# Antibody Fv design against a DWNN domain-containing protein

Target, a bilaterian DWNN domain-containing protein: MSCVHYKFSSKLNYDTVTFDGLHISLCDLKRQIMAREKLKAADCDLQITNAQTKEEYTDDNALIPKNSSVIVRRIPIGGVKATSKTYVIVQFCISC

Starting Fv, with heavy (HC) and light (LC) chains each numbered sequentially: VH: EVQLVESGGGLVQPGGSLRLSCAASGFTYSNYRDNWVRQAPGKGLEWVGFIENNPFVSTTEYSTSVKGRFTISRDNSKNTLYLQMNSLRAEDTAVYYCARNIDEDHRQFWGQGTLVTVSS VL: DIQMTQSPSSLSASVGDRVTITCRASSSVEEVHWYQQKPGKAPKLLIYDTSNLQSGVPSRFSGSGSGTDYTLTISSLQPEDFATYYCQQWGIDSATFGQGTKLEIK

The predicted pose of the binder on its target:
Amino acid sequence: MSCVHYKFSSKLNYDTVTFDGLHISLCDLKRQIMAREKLKAADCDLQITNAQTKEEYTDDNALIPKNSSVIVRRIPIGGVKATSKTYVIVQFCISC
Amino acid sequence: EVQLVESGGGLVQPGGSLRLSCAASGFTYSNYRDNWVRQAPGKGLEWVGFIENNPFVSTTEYSTSVKGRFTISRDNSKNTLYLQMNSLRAEDTAVYYCARNIDEDHRQFWGQGTLVTVSS
Amino acid sequence: DIQMTQSPSSLSASVGDRVTITCRASSSVEEVHWYQQKPGKAPKLLIYDTSNLQSGVPSRFSGSGSGTDYTLTISSLQPEDFATYYCQQWGIDSATFGQGTKLEIK
């Protein structure tokens, strides 16, 4: 099992995403982070930054090597959202 | 008992240098962020910089007001955080605090502060 | 880098009043933290990650916001709440404070 370490910019501890192979796509990494953190894709996207170089990964098909460390930041989607009481979003991971 | 104790403050002339220390005791955590925060007399809090301690990536960041003049370092054998201040200016006069943030229970610890006065 | 602007800079209020303090970031931030500071003391963390109360903080304190606009609310002021309040953002490369809001007894 290969892994990528991530932390949110506001947090101090890294957590781990595991996968098979030498790389994980940016799309799959975001999906797994959202699932672990219980985030809904309808509410936000993730900005993923390499922790050493501080350069942002922007291509959803970019391959992130195993053992990489990344910093994660939540980005609101669309800028307008309904209250959680009146808007039920069942986010499901896209099959990547 | 968790404790942070700053030391090394004092009077220094403009253009001079000073090194502050922050001795940490009673900590058993391997992941934390150490901050330097200053407060000029009668003014608000100003973040100076931080250094993160974790097993994967260690980062140091500085406010734009001190970048290039101040350096944060740590000596793990002494469990001590340092702030090296160079090219000091009158506007650097402040009480300097160290503060440690830990993710567990979102705890934050502060020292008592040490006064730095930059004056002729 | 990111400027945090608090409003108001000071206010006077009576015990039992509802008080709202706002904090605006110069660009979008992920979370904002709120601090209380009394004279001669180090700051005390009240609210972390925008809306979560720190252990031991009374439930009359609450926080909300997103993007650039964040709010600290005290629902019913108590005598011990008269202090200076600061917001702070924690980002990838900075952890800047607002300029502070002094809350005085009327």

All structures were predicted and all outcomes computed from their interfaces, so nothing here was measured.

## CDR-H1, CDR-H3 and CDR-L1

The first candidate combined HC Asn31Ser, HC Asp103Ser and LC Glu30Thr, and was computed to be unfavorable. In the starting design, HC Asn31 hydrogen-bonded to target Asn13, HC Asp103 to the backbone of target Leu12 and Asn13, and LC Glu30 to target Ser9 and the Arg74 backbone. The shorter hydroxyl side chains may not have reached these partners, but the candidate could not be placed reliably. The starting design remained the running best.

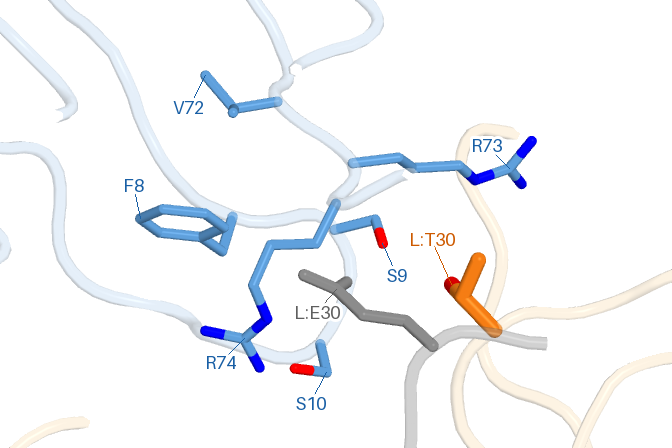
LC Glu30Thr near target Ser9, Arg73 and Arg74, with the old side chain in gray, the new one in orange and target residues in blue. Each close-up shows one of several predicted models, with close polar atoms joined by dashes; only those that persist from model to model count as bonds in the text.

HC Phe56Pro, HC Ile102Val, HC Glu104Asp and LC Ser28Tyr together were predicted to be helpful. HC Glu104 had made no stable contact, whereas the shorter aspartate hydrogen-bonded to target Asn13 and the backbone of Leu12 and Asn13. LC Tyr28 kept the backbone hydrogen bond to target Arg73 and added packing against Pro76, a natural partner for an aromatic ring. HC Pro56 still lay against target His5 and Tyr14, and HC position 102 still only grazed target Leu12. The new contacts plausibly explained the gain, and all four mutations entered the running best.

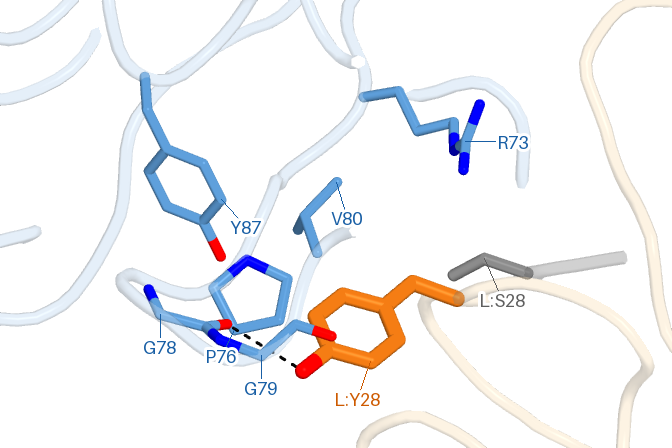
LC Ser28Tyr beside target Arg73 and Pro76.

## CDR-H2 and CDR-L3, with neighboring loops

Adding HC Pro55Thr, HC Val57Leu and LC Gly91Asp was computed to be favorable. LC Gly91 had merely brushed target Ser9, but the aspartate formed a salt bridge with target Arg73, a likely benefit on this basic surface. HC Leu57 retained packing against target Ala51, Gln52 and Ser69 while losing a backbone hydrogen bond to Tyr14, and HC position 55 stayed peripheral. Elsewhere, LC Tyr28 gained a hydrogen bond to the target Arg74 backbone. This candidate became the running best.

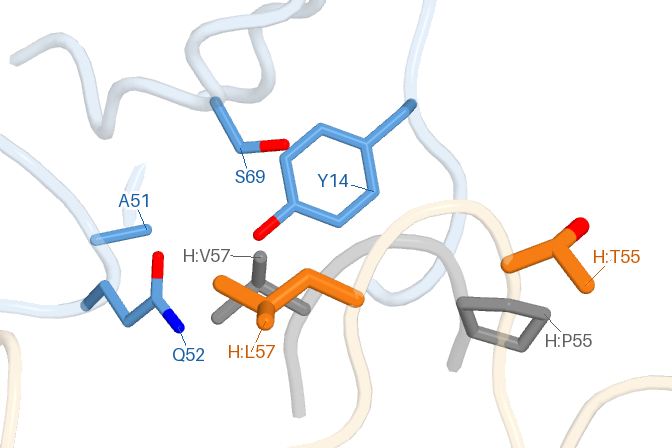
HC Val57Leu and HC Pro55Thr with target Tyr14, Ala51, Gln52 and Ser69.

A candidate carrying HC Arg33Phe, HC Asn54Leu, HC His106Asn and LC Glu30Asp was predicted to be very harmful and was discarded. The three original HC residues had hydrogen-bonded to the target backbone at Lys11, Leu12 and Ser10, respectively, and LC Glu30 had formed a salt bridge with target Arg74. Phenylalanine and leucine side chains cannot form such hydrogen bonds, although with no reliable pose the cause remained uncertain.

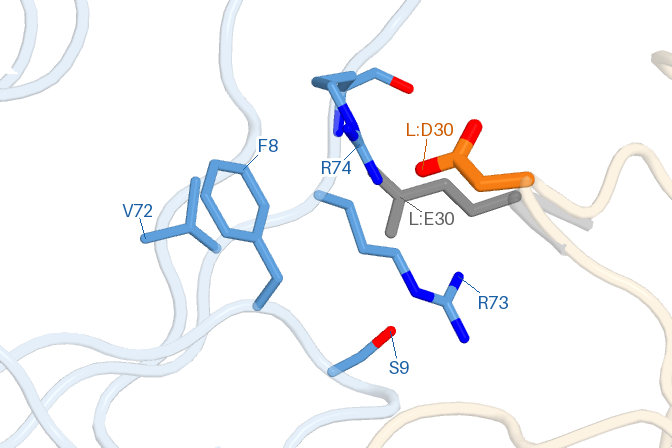
LC Glu30Asp near target Arg73 and Arg74, with the variant laid onto the earlier pose.

HC Asn54Thr, HC Thr59Val, LC Ser94Glu and LC Ala95Leu were jointly computed to be favorable. HC position 54 exchanged a hydrogen bond to the target Leu12 backbone for packing against that residue. HC Arg33 also packed against target Leu12 and gained a hydrogen bond to the Ser10 backbone, while HC His106 lost its own. HC position 59 remained marginal, and neither LC position made a lasting contact before or after. A closer fit around target Leu12 may have contributed, and the whole set passed into the running best.

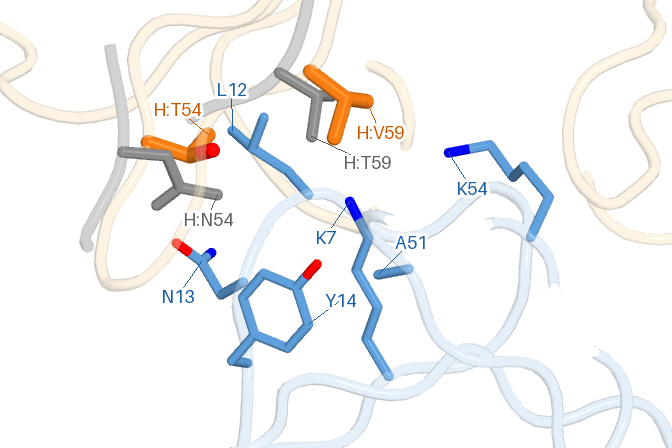
HC Asn54Thr and HC Thr59Val with target Leu12, Ala51 and Lys54.

The prediction for HC Glu52Met, HC Leu57Gly, HC Asp103Arg and LC Ile92Leu was strongly unfavorable, and no dependable pose emerged. Methionine could not replace the salt bridge from HC Glu52 to target Lys7, and glycine removed the side chain resting on target Ala51, Gln52 and Ser69. HC Asp103 by now only skimmed target Leu12, but arginine brought positive charge toward an already basic loop. LC Ile92 had packed against target Thr49 and Ile71. None of these mutations was kept.

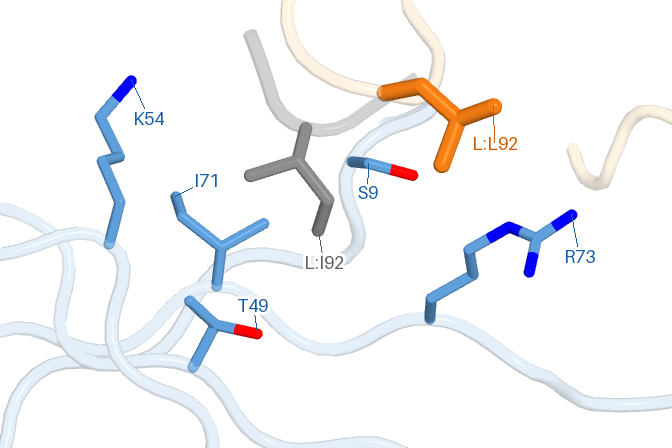
LC Ile92Leu beside target Thr49 and Ile71.

## The target Arg73–Pro76 strand and Ser9–Tyr14 loop

HC Asn31Lys, HC Asp104His, LC Tyr28Ser and LC Glu30Asp made a candidate that was predicted to be highly harmful. HC Asn31 and HC Asp104 had both hydrogen-bonded to target Asn13, and LC Tyr28 and LC Glu30 had lain along the Arg73–Pro76 strand. The model could not settle on a pose, perhaps because both patches were disturbed at once. The running best was unchanged.

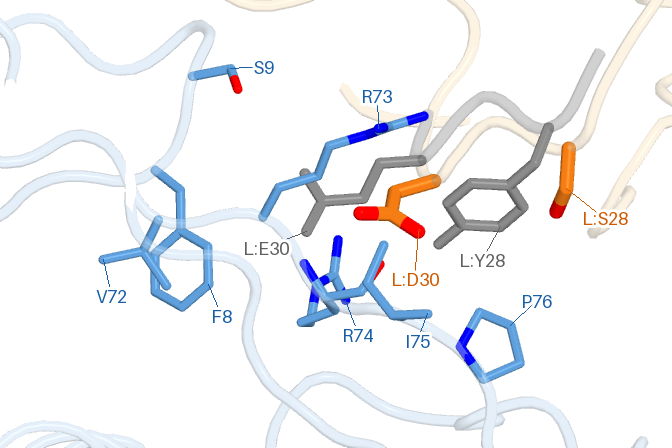
LC Glu30Asp and LC Tyr28Ser along target Arg73 to Pro76, with the variant laid onto the earlier pose.

Introducing HC Val59Tyr, LC Tyr28Phe and LC Asp91Phe was computed to be markedly unfavorable. HC Tyr59 gained packing against target Lys54 and Ile71, but LC Phe91 lost the salt bridge to target Arg73. LC Phe28 touched target Pro76 and Phe92 without the tyrosine's hydrogen bonds to Arg73 and Arg74. Added aromatic packing apparently did not compensate for these polar contacts, and the candidate was rejected.

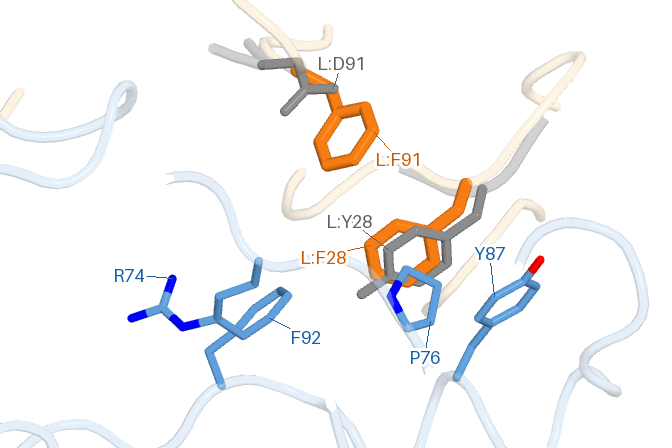
LC Tyr28Phe and LC Asp91Phe near target Arg74, Pro76 and Phe92, with the old binder laid onto the new pose.

HC Val102Ala, LC Tyr28Leu and LC Glu30Asp were predicted to be very harmful in combination. HC position 102 stayed at the fringe of target Leu12. LC Leu28 kept only the backbone hydrogen bond to target Arg73, and LC Asp30 kept the salt bridge to target Arg74 but lost the glutamate's packing and its bond to the target backbone. This suggested that reach mattered as well as charge, and the running best stood.

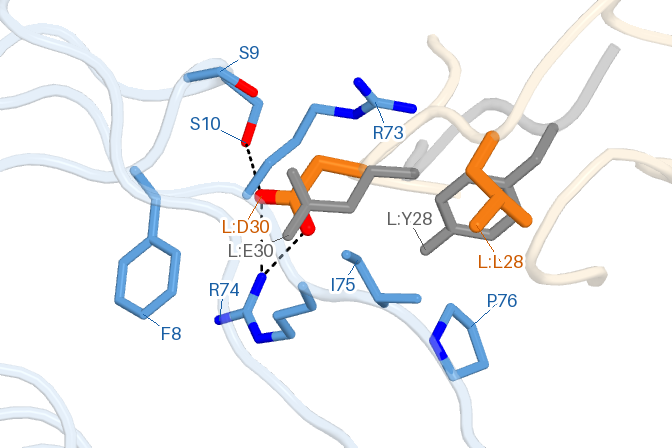
LC Glu30Asp and LC Tyr28Leu with target Arg73, Arg74, Ile75 and Pro76.

With HC Arg33Trp, HC Asn101Ile and LC Glu30Tyr, the computed outcome was strongly unfavorable and the pose unresolved. HC Asn101 had hardly contacted target Leu12. The likelier causes were the bulky rings replacing HC Arg33, which had hydrogen-bonded to the target Ser10 and Lys11 backbone, and LC Glu30, the partner of target Arg74. The candidate was set aside.

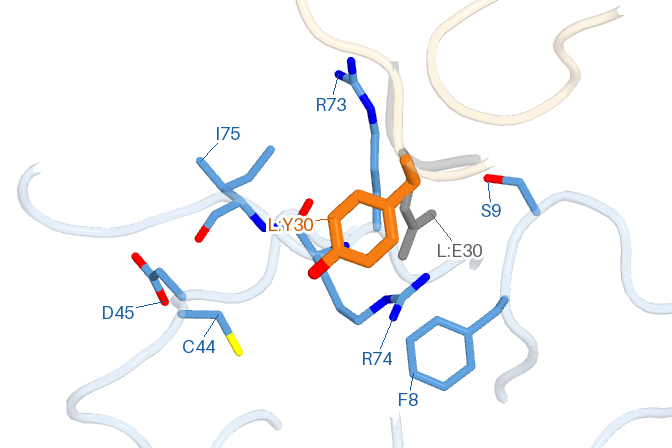
LC Glu30Tyr near target Arg73 and Arg74, with the variant laid onto the earlier pose.

## Heavy-chain loops around target Leu12 and Tyr14

HC Tyr32Ile, HC Arg33Asn and HC Pro56Trp were together predicted to be severely harmful, leaving no trustworthy pose. HC Tyr32 had been peripheral to target Leu12. Asparagine can donate hydrogen bonds but may have been too short to reach the backbone held by HC Arg33, and tryptophan may have fitted poorly against target His5 and Tyr14. The running best was retained.

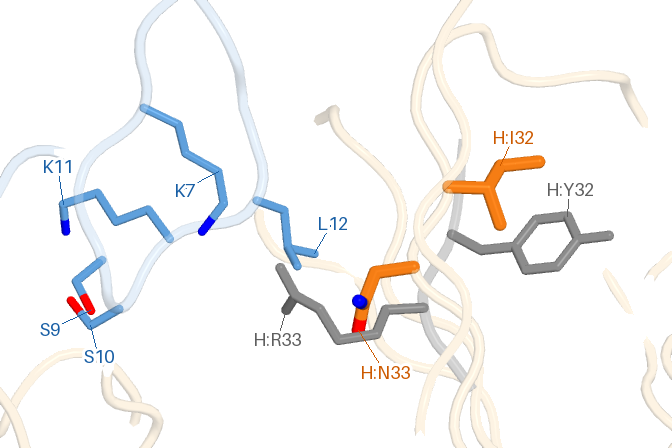
HC Arg33Asn and HC Tyr32Ile beside target Lys7, Ser10, Lys11 and Leu12.

The set HC Thr55Ser, HC Pro56Leu, HC Leu57Phe and LC Glu31Ile was computed to be highly unfavorable and was dropped. HC position 55 lost its faint contact with target Tyr14, HC Leu56 preserved the proline's packing, and HC Phe57 traded target Ala51 for Tyr14. The clearest change was at LC position 31, where a salt bridge to target Arg74 gave way to packing against Ser10, probably a poor exchange.

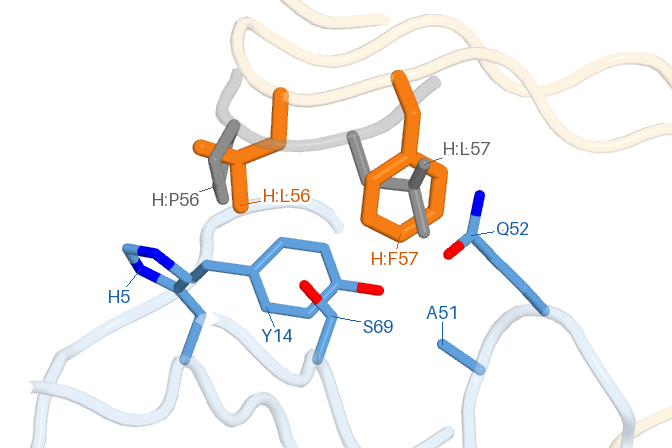
HC Leu57Phe and HC Pro56Leu with target His5, Tyr14, Ala51, Gln52 and Ser69.

HC Tyr32Asp, HC Pro56Val, HC Asp103Glu and HC Asp104Ser were predicted to do considerable harm. Contacts at HC positions 32 and 56 were unchanged, and HC Glu103 gained packing against target Leu12 and Asn13. HC Ser104, however, lost all of the aspartate's interactions with target Lys11 through Asn13, which a neighboring carboxylate seemingly did not replace. Nothing was carried forward.

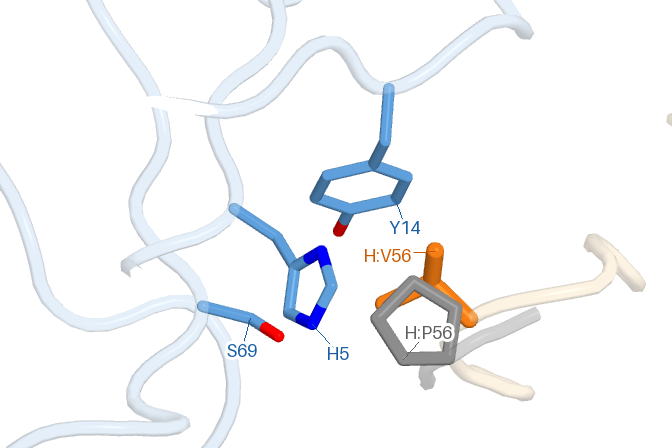
HC Pro56Val with target His5, Tyr14 and Ser69.

A strongly unfavorable result was computed for HC Arg33Ile, HC Thr55Asn and LC Asp49Asn, which could not be positioned with confidence. HC Thr55 had only grazed target Tyr14. Isoleucine removed the hydrogen-bond donors of HC Arg33, and neutralizing LC Asp49 removed its salt bridge to target Lys11, so the same target loop probably lost support from both chains. The running best stayed in place.

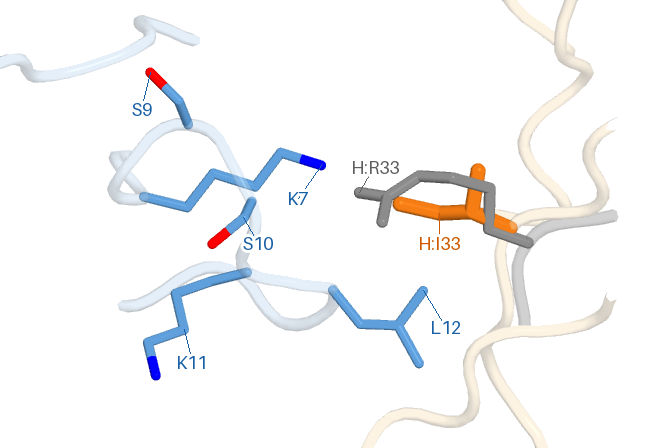
HC Arg33Ile near target Ser10, Lys11 and Leu12, with the variant laid onto the earlier pose.

## CDR-L1 and CDR-H2, with neighboring loops

HC Arg33Leu, HC Asp104Glu, LC Tyr28Ser and LC Asp91Gly were predicted to be very harmful and were not adopted. The last three restored starting residues that had lacked the contacts with target Asn13, Pro76 and the Arg73 charge, respectively. Leucine also could not reproduce the hydrogen bonds of HC Arg33. No reliable pose was obtained to separate these effects.

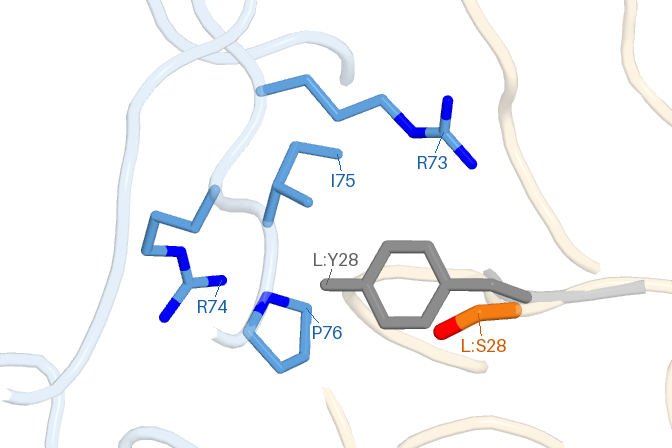
LC Tyr28Ser beside target Arg73 to Pro76, with the variant laid onto the earlier pose.

Combining HC Pro56Phe, HC Leu57Ile, HC Val102Ile and LC Tyr28Ser was computed to be markedly unfavorable. HC positions 56 and 102 kept their contacts, but HC Ile57 touched only target Gln52 and LC Ser28 retained only its backbone bond to target Arg73. HC Arg33, though unmutated, lost its hydrogen bonds to the target backbone. The interface appeared to have loosened broadly, and the candidate was discarded.

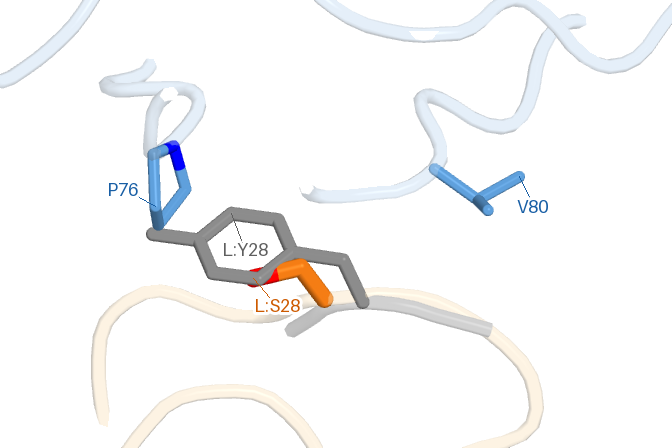
LC Tyr28Ser near target Pro76 and Val80, with the old binder laid onto the new pose.

HC Pro56Phe, HC Leu57Tyr and HC Val59Pro were predicted to be highly harmful as a group. The pose shifted, and HC Phe56 spread beyond target His5 and Tyr14 to residues including Lys7, Ala51 and Ile71. HC Tyr57 lost target Ser69, HC Pro59 made no stable contact, and hydrogen bonds from HC Asn31 to target Asn13 and from HC Arg33 to the target Ser10 backbone disappeared. Local packing seemingly came at the expense of the loop contacts, and the running best held.

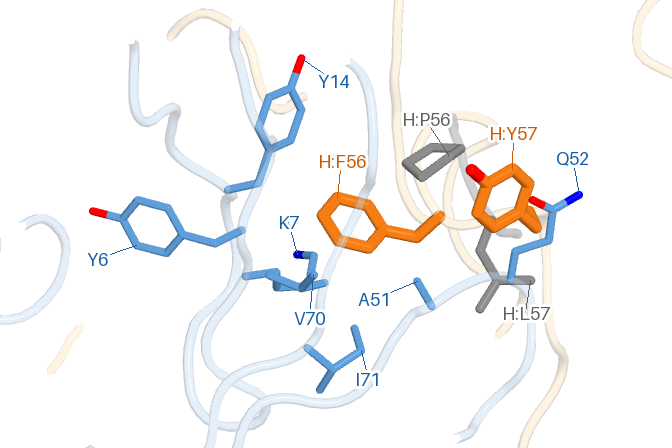
HC Pro56Phe and HC Leu57Tyr near target Tyr14, Ala51, Gln52 and Ile71, with the old binder laid onto the new pose.

## The interface as a whole

The best design overall was the fifth candidate, which had a confidently predicted interface and was computed to be far more favorable than the start. It carried HC Asn54Thr, Pro55Thr, Phe56Pro, Val57Leu, Thr59Val, Ile102Val and Glu104Asp, with LC Ser28Tyr, Gly91Asp, Ser94Glu and Ala95Leu.

Final Fv: VH: EVQLVESGGGLVQPGGSLRLSCAASGFTYSNYRDNWVRQAPGKGLEWVGFIENTTPLSVTEYSTSVKGRFTISRDNSKNTLYLQMNSLRAEDTAVYYCARNVDDDHRQFWGQGTLVTVSS VL: DIQMTQSPSSLSASVGDRVTITCRASSYVEEVHWYQQKPGKAPKLLIYDTSNLQSGVPSRFSGSGSGTDYTLTISSLQPEDFATYYCQQWDIDELTFGQGTKLEIK

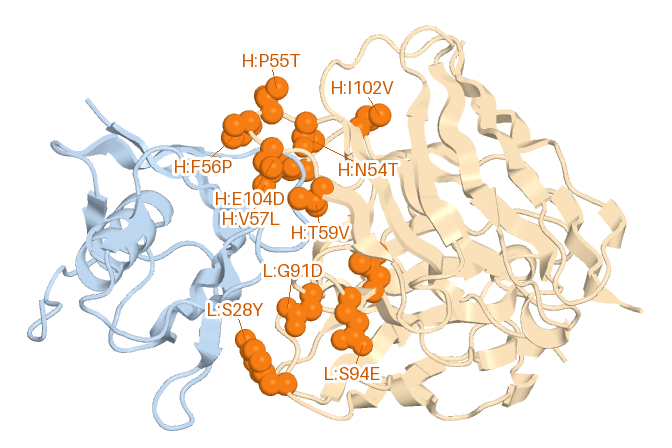
The final complex, with the target in pale blue, the binder in pale orange and side chains that differ from the start as orange spheres.

Because mutations always came in groups, preferences at single positions were inferred. The predictions favored carboxylates facing the target's basic residues: HC Glu52 at Lys7, HC Glu61 at Lys54, LC Asp49 at Lys11, LC Asp91 at Arg73, and LC Glu30 and LC Glu31 at Arg74. They also favored hydrogen bonds to the target Ser10–Asn13 loop from HC Asn31, HC Asp104 and HC Arg33. Despite that arginine's proximity to target Lys7, every candidate replacing it lacked a reliable pose.

For packing, the predictions favored LC Tyr28 along target Arg73–Pro76, HC Thr54 at target Leu12, HC Pro56 at target His5 and Tyr14, and HC Leu57 at target Ala51, Gln52 and Ser69, with LC Trp90 and LC Ile92 retained against target Ser10 and Ile71, respectively. They disfavored neutralizing the salt bridges, shortening LC Glu30, replacing HC Asp104 or LC Tyr28, and adding hydrophobic bulk at the cost of polar contacts.